Q: What is the target?

A: A DUF1659 domain-containing protein from Peptoniphilus, possibly just one domain of it.

Q: Here are the starting sequences.

Target: MDELKKSLRIVYNGGTDGHGKMLTKSQTYSGLIPEATDENLKSAANALAGLCANKMIYAEVSTVQRLK

Minibinder: SRARRKLKKARNYIKNNVVKDPKDKKKIRKFVRLMRDFINELKKADGVEGEDEETGPNADLRRFLKKMLRRLQKGEVSPKQVLTVVTALVKIIN

Co-folded model of the target and the binder:
């Protein structure tokens, strides 16, 4: 019953290392309401990323439901 | 939830007071206090104690919010930008 959990992960460009390889940085926001729509989550990702100096590459939603 | 109610209270306060008078430091401080109430409820929900505890499912959000509030007090972000973030969070926070 309370086994459905949502998380929002935002992945940002993290610059390059000394060899030119792209690095990434991520932030994860867990414990979100299961009823949050994809639109709500996308709006939140855009708003949160808008305050970050690093550019967002993508956002993803994880939904986990435990069956037993 | 208590956290959701605290967030809505902070959202309403910044929308109605701080955005309209964005250089009023007293109003910014009150908004910051309301947001710290929300952050504290997130800490309780995660089962953590102490202000330096950065563990639990809301740790990244709490850290983000603390930085955002510091930047708001320094004038590095606008109250309107902060309102946009808080409004979006109200729709996804339990």
């Amino acid at each position: 019953m309370d086994e459905l959990k949502k998380s929002l992960r935002i992945v940002y460009n993290g610059g390059t290392d000394g060899h030119g390889k792209m690095l990434t940085k991520s932030q994860t926001y867990s414990g979100l309401i299961p009823e949050a729509t994809d639109e709500n989550l996308k709006s939140a990702a855009n708003a949160l990323a808008g305050l970050c100096a690093n550019k967002m590459i993508y956002a993803e939603v994880s939904t986990v439901q435990r069956l037993k | 939830s208590r956290a959701r109610r605290k967030l809505k209270k902070a959202r309403n306060y910044i929308k109605n007071n701080v955005v309209k008078d964005p250089k009023d430091k007293k109003k910014i401080r009150k908004f910051v206090r309301l947001m710290r109430d929300f952050i504290n409820e997130l800490k309780k929900a995660d089962g953590v104690e102490g202000e330096d505890e950065e563990t639990g499912p809301n740790a990244d959000l709490r850290r983000f919010l603390k930085k955002m509030l510091r930047r708001l007090q320094k004038g590095e972000v606008s109250p309107k930008q902060v309102l946009t973030v808080v409004t979006a969070l109200v729709k996804i926070i339990n």

Where do they meet?

A: The target offers a strand (Gln27 to Tyr29), a loop region (Ser30 to Ala36) and a helical face (Asn40 to Leu51), met mainly by binder helices 3 and 4. Changes are always to the binder, and the residues it contacts are the target's. All structures and binding outcomes here are computed, not measured.

Q: Does isoleucine in place of Met68 improve the binder?

A: No, it is predicted to be worse. Both side chains reach Leu51 from helix 3, so the contacts don't explain the drop. Flexible methionine may simply fit better.

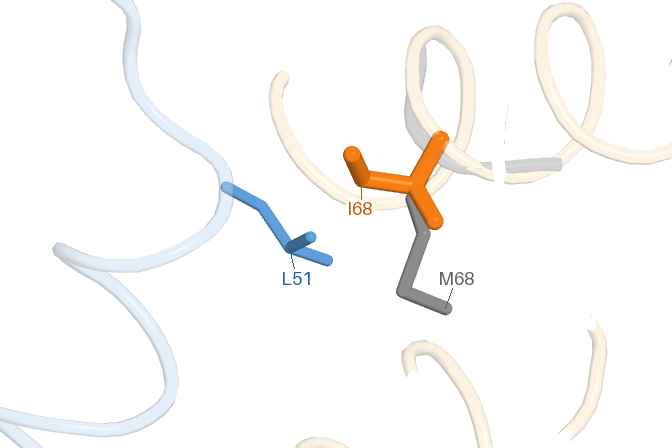
Isoleucine in place of Met68 near Leu51, with the old side chain gray, the new orange and target residues blue. Only one of the repeated predictions is pictured each time, with dashes for its possible hydrogen bonds; some don't hold up in repeat predictions, and the text doesn't count them.

Q: Where does phenylalanine in place of Val85, with arginine in place of Asn94, land relative to the current lead?

A: Far below it, as modelled. Val85 in helix 4 rests on Ala47 and Leu51. The ring adds Leu48, and the terminal arginine adds Gly31, but binder Gln81 loses Leu51. Crowding is plausible, though either change could be responsible.

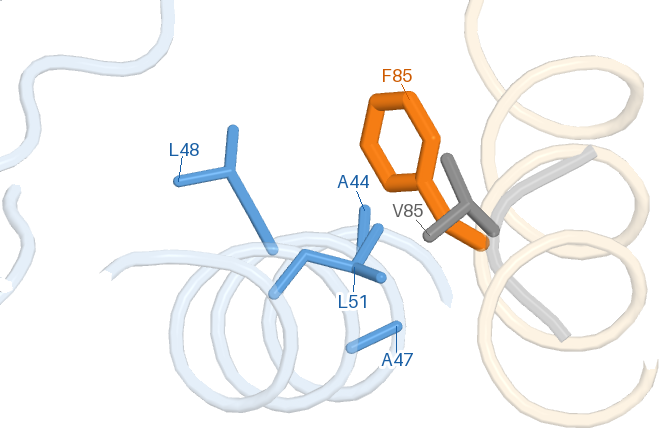
Phenylalanine in place of Val85, with Ala44, Ala47, Leu48 and Leu51.

Q: True or false: glycine in place of Lys91 weakens binding.

A: True, by prediction. Lysine lies against Asn40, which glycine only grazes. Glycine may also loosen helix 4.

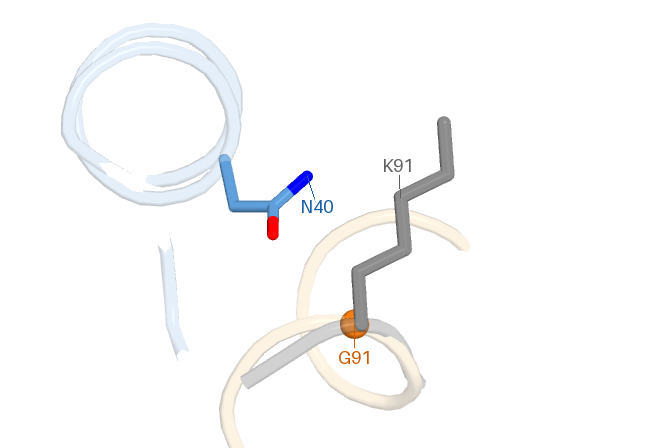
Glycine in place of Lys91, beside Asn40.

Q: Does glutamate in place of Arg71, with glutamine in place of Ile92, help?

A: No, predicted binding is far worse, and no reliable arrangement emerges. In the lead, Arg71 in helix 3 hydrogen-bonds to Leu51's backbone, while Ile92 in helix 4 nestles among Leu32, Ala36, Asn40 and Leu41. Reversing the charge or putting a polar group in that largely greasy pocket could each hurt.

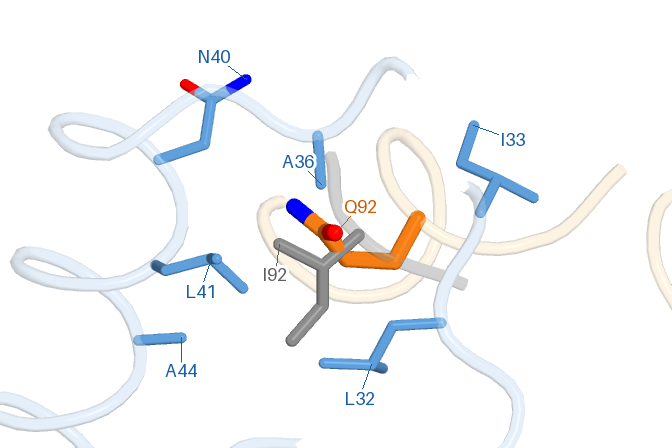
Glutamine in place of Ile92, with Leu32, Ala36, Asn40 and Leu41.

Q: Where does tryptophan in place of Gln81, with leucine in place of Ile92, land?

A: Far below the lead in the predictions, again without a dependable complex. Gln81 in helix 4 normally leans on Leu51. Tryptophan may be too large there, or leucine's branching may misfit the pocket.

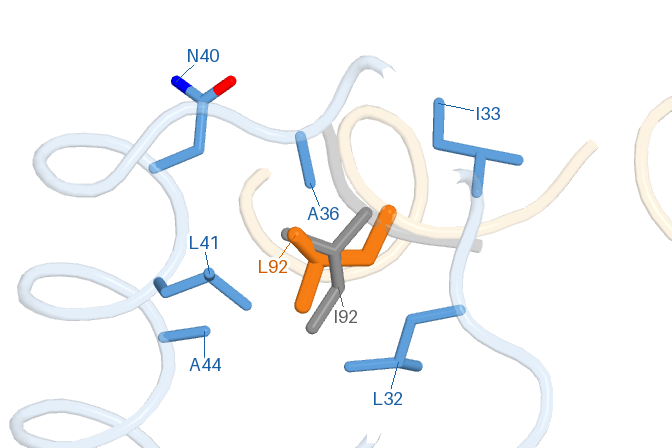
Leucine in place of Ile92, with Leu32, Ala36, Asn40 and Leu41.

Q: True or false: histidine in place of Phe64 makes a weaker binder.

A: True, it is computed to be weaker. Histidine keeps this helix 3 position's contacts with Leu48 and Leu51, and adds hydrogen bonds to Gln27, Tyr29 and Leu48's backbone. These apparently don't repay burying a polar ring against leucines.

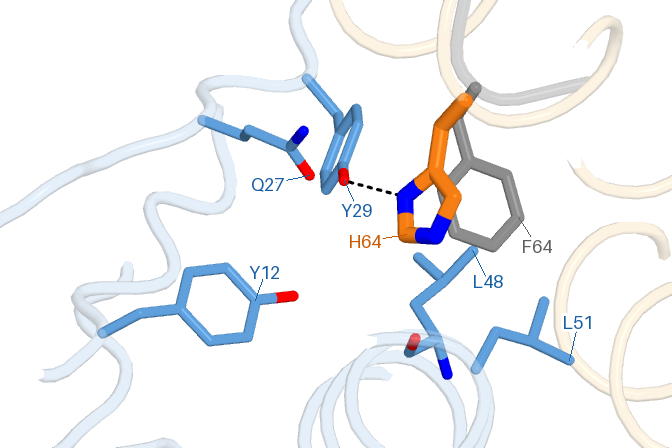
Histidine in place of Phe64, with Gln27, Tyr29, Leu48 and Leu51.

Q: Does phenylalanine in place of Ala88 make a better binder?

A: No, a far worse one, by prediction. Ala88 in helix 4 sits against Ala44, and the ring extends to Ser43 and Ala47. It probably wedges the closely spaced helices apart.

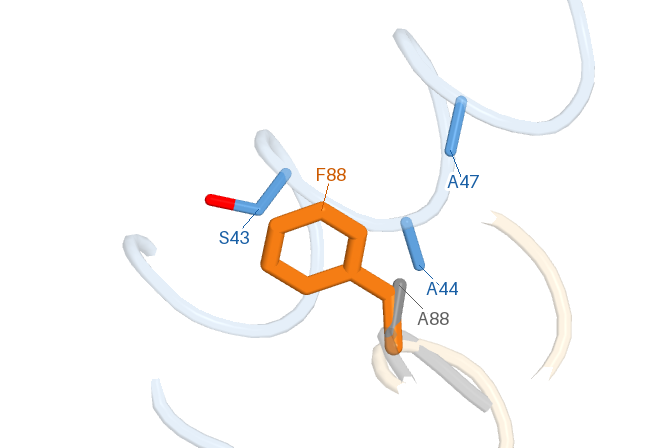
Phenylalanine in place of Ala88, facing Ser43, Ala44 and Ala47.

Q: Where does the next step, phenylalanine in place of Ile92 alone, land?

A: Far below the lead, as computed, with no trustworthy binding position. The pocket by Leu32 seems to need isoleucine's shape as well as its greasiness.

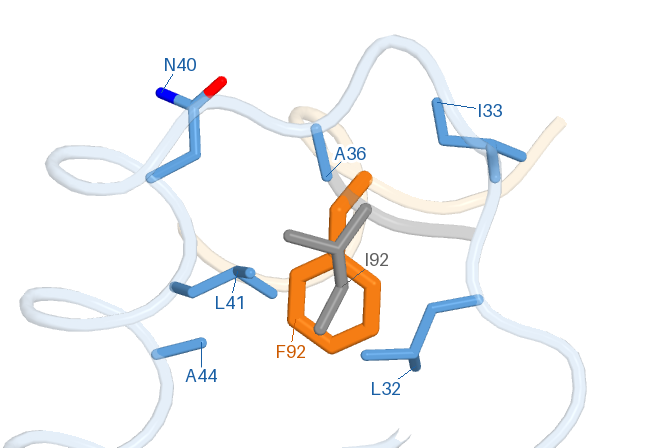
Phenylalanine in place of Ile92, with Leu32, Ala36, Asn40 and Leu41.

Q: True or false: phenylalanine in place of Leu61, with valine in place of Leu89, weakens binding.

A: False; predicted binding barely shifts, so the lead stays. Position 61 in helix 3 still meets Tyr29, and position 89 in helix 4 still only brushes Leu48. Both remain nonpolar.

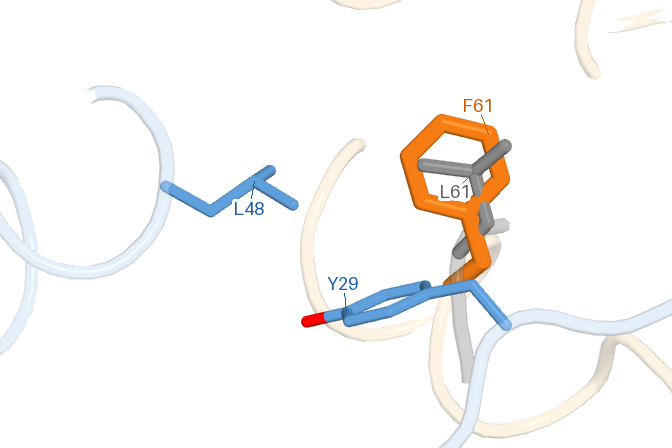
Phenylalanine in place of Leu61, with Tyr29 and Leu48.

Q: Does tyrosine in place of Arg71, with glycine in place of Ala88, improve things?

A: No, the pair is modelled as worse. Tyrosine forfeits the hydrogen bond to Leu51, and glycine hardly reaches Ala44. Either loss could matter.

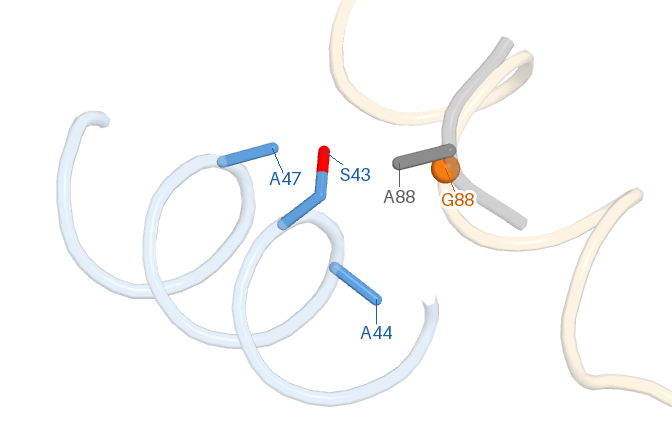
Glycine in place of Ala88, facing Ser43, Ala44 and Ala47.

Q: Where does histidine in place of Asn58 land?

A: Above the lead in predicted binding, so it becomes the current lead. This loop asparagine only skims Ser30, whereas histidine lies against Gly31 and hydrogen-bonds to its backbone. Glycine leaves its backbone exposed, which likely suits a polar ring. Elsewhere, binder Val77 gains Leu51 and Thr84 gains Ala47, while binder Asp60 lets go of Gln27 and Thr28.

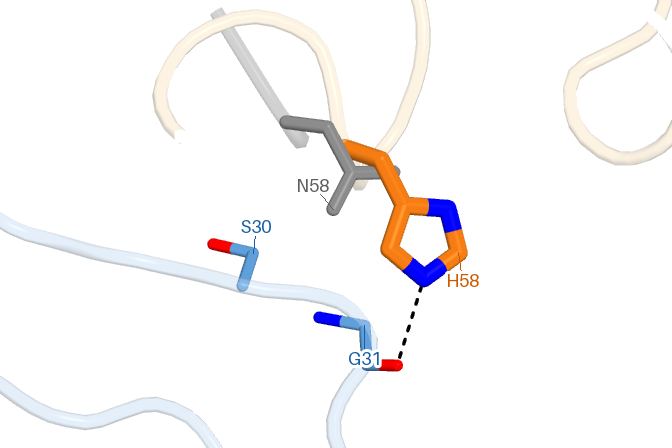
Histidine in place of Asn58, beside Ser30 and Gly31.

Q: True or false: lysine in place of Arg71 weakens binding.

A: False; the prediction is about the same, and arginine stays. Lysine keeps the charge but loses the bond to Leu51's backbone, suggesting that bond is dispensable.

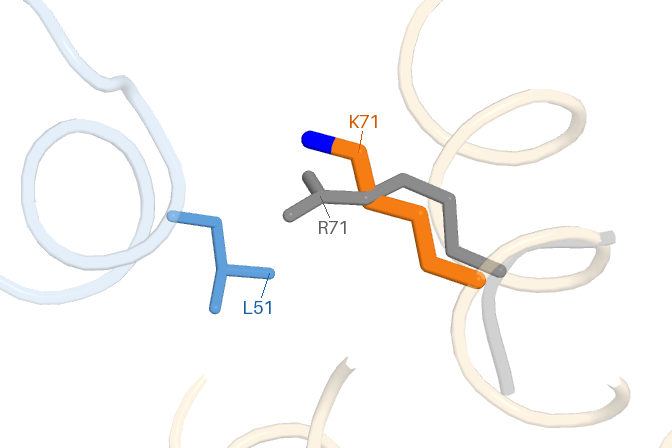
Lysine in place of Arg71, near Leu51.

Q: Does valine in place of Asp60, with tyrosine in place of Arg71, help?

A: No, expected binding is far worse. The binder shifts, and position 60 in helix 3 leaves Tyr29 for glancing contact with Thr37 and Asn40. Tyrosine again finds no lasting partner. Valine's poor helix propensity may contribute, but neither change is isolated.

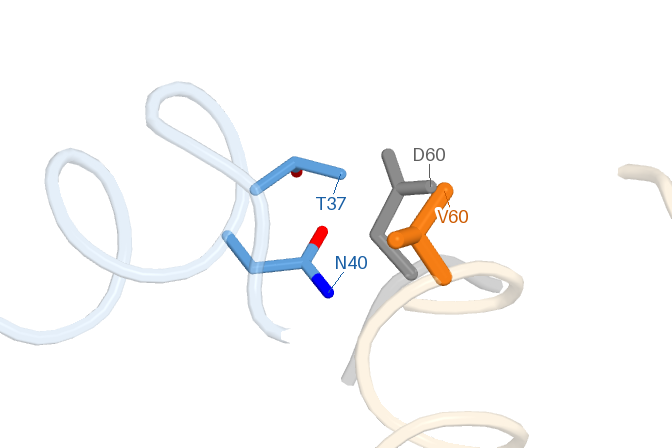
Valine in place of Asp60, near Thr37 and Asn40, with the old binder laid onto the new pose.

Q: Where does tyrosine in place of Leu61 land?

A: Far below the lead, by prediction. It keeps Tyr29 and adds a hydrogen bond to Ser30's backbone, but binder His58 loses Gly31. Since phenylalanine was tolerated in an earlier pair, the hydroxyl may be what unsettles the neighboring loop.

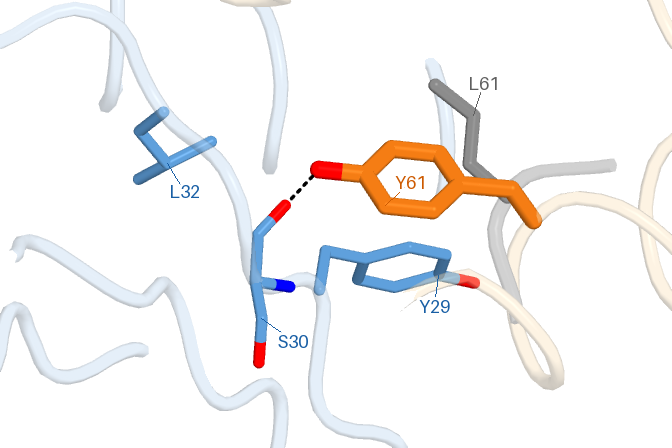
Tyrosine in place of Leu61, with Tyr29, Ser30 and Leu32.

Q: True or false: isoleucine in place of Val77, with asparagine in place of Gln81, weakens binding.

A: False; computed binding hardly moves, and neither is kept. Loop position 77 still touches Leu51, while the shorter asparagine nearly loses it. This edge seems to tolerate conservative changes.

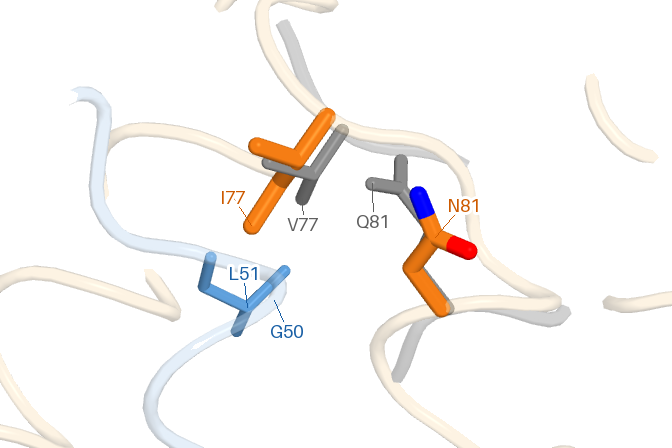
Isoleucine in place of Val77 and asparagine in place of Gln81, by Gly50 and Leu51.

Q: Does proline in place of Lys25, with methionine in place of Asp60, make a better binder?

A: Yes, by prediction, and both enter the current lead. Position 25 in helix 2 has no steady partner before or after. Aspartate meets Tyr29, while methionine covers Thr28 too. A flexible, uncharged chain plausibly suits this strand, though proline could contribute indirectly.

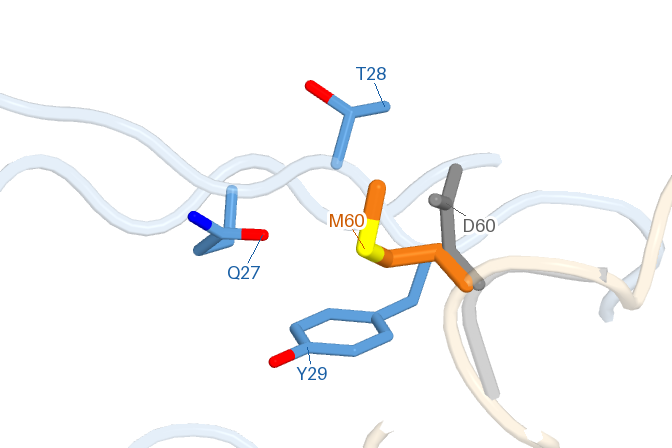
Methionine in place of Asp60, with Gln27, Thr28 and Tyr29.

Q: Where does phenylalanine in place of Pro57, with isoleucine in place of Phe64, land?

A: Below the lead, as modelled. The new loop ring reaches Lys5 and Gly31, where proline had little contact. Isoleucine, however, keeps only Tyr29, giving up Leu48 and Leu51. That lost reach may be the cost, as may losing proline's rigidity.

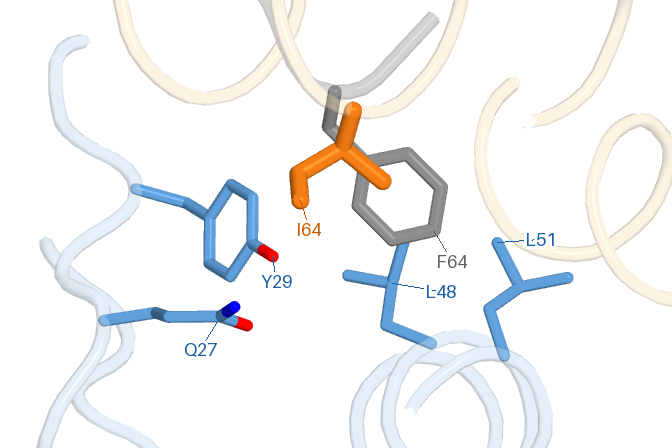
Isoleucine in place of Phe64, with Gln27, Tyr29, Leu48 and Leu51.

Q: True or false: tyrosine in place of Met60, with arginine in place of Val77, weakens binding.

A: True, predicted binding is far weaker, with no credible complex. A stiff ring may not follow Thr28 and Tyr29 as methionine does, or a charge may be unwelcome beside Leu51.

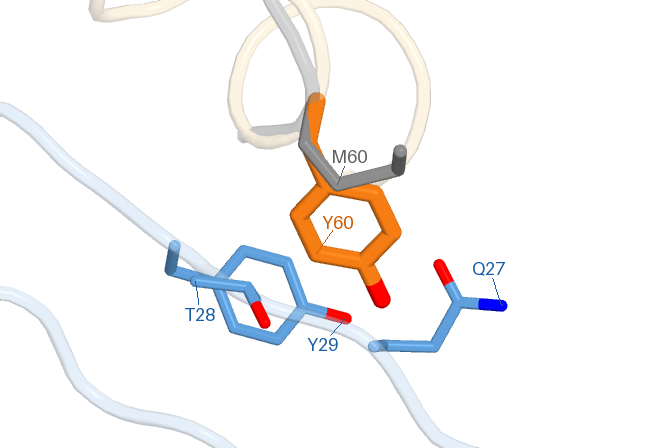
Tyrosine in place of Met60, by Gln27, Thr28 and Tyr29, with the variant laid onto the earlier design's pose.

Q: Which design is best overall?

A: The one carrying Pro25, His58 and Met60. It is predicted to bind far better than the start, with a confidently modelled interface.

Final sequence: SRARRKLKKARNYIKNNVVKDPKDPKKIRKFVRLMRDFINELKKADGVEGEDEETGPHAMLRRFLKKMLRRLQKGEVSPKQVLTVVTALVKIIN

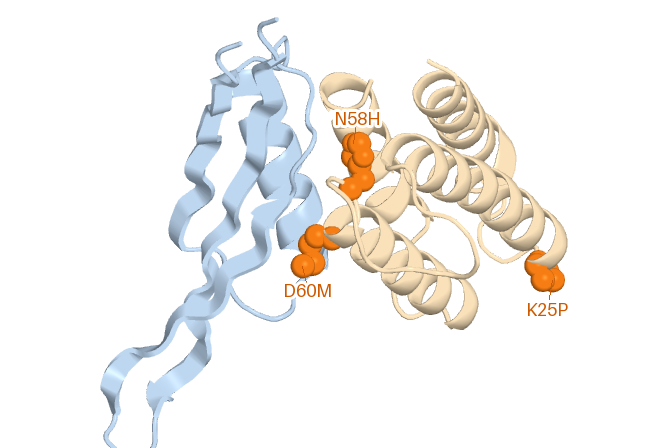
The whole final complex, with the target pale blue, the binder pale orange and side chains that differ from the start as orange spheres.

Q: What does this target want from a binder?

A: The predictions favor a closely fitted, mostly nonpolar face. Binder Ile92 fills the pocket by Leu32 and bonds backbone to backbone with Ile33. Phe64 spans Tyr29, Leu48 and Leu51, with Met68, Val77 and Val85 also surrounding Leu51. Small Ala88 faces Ala44, and long Lys91 covers Asn40. Along the target's strand and loop, they favor histidine at binder position 58, a nonpolar residue at 61 and, tentatively, methionine at 60. Position 71 accepts arginine or lysine.

They argue against bulk at 88 and possibly 85, replacing Ile92, histidine at 64, tyrosine at 61 and glycine in helix 4. Extra contacts or hydrogen bonds appear to help only when the surrounding fit survives.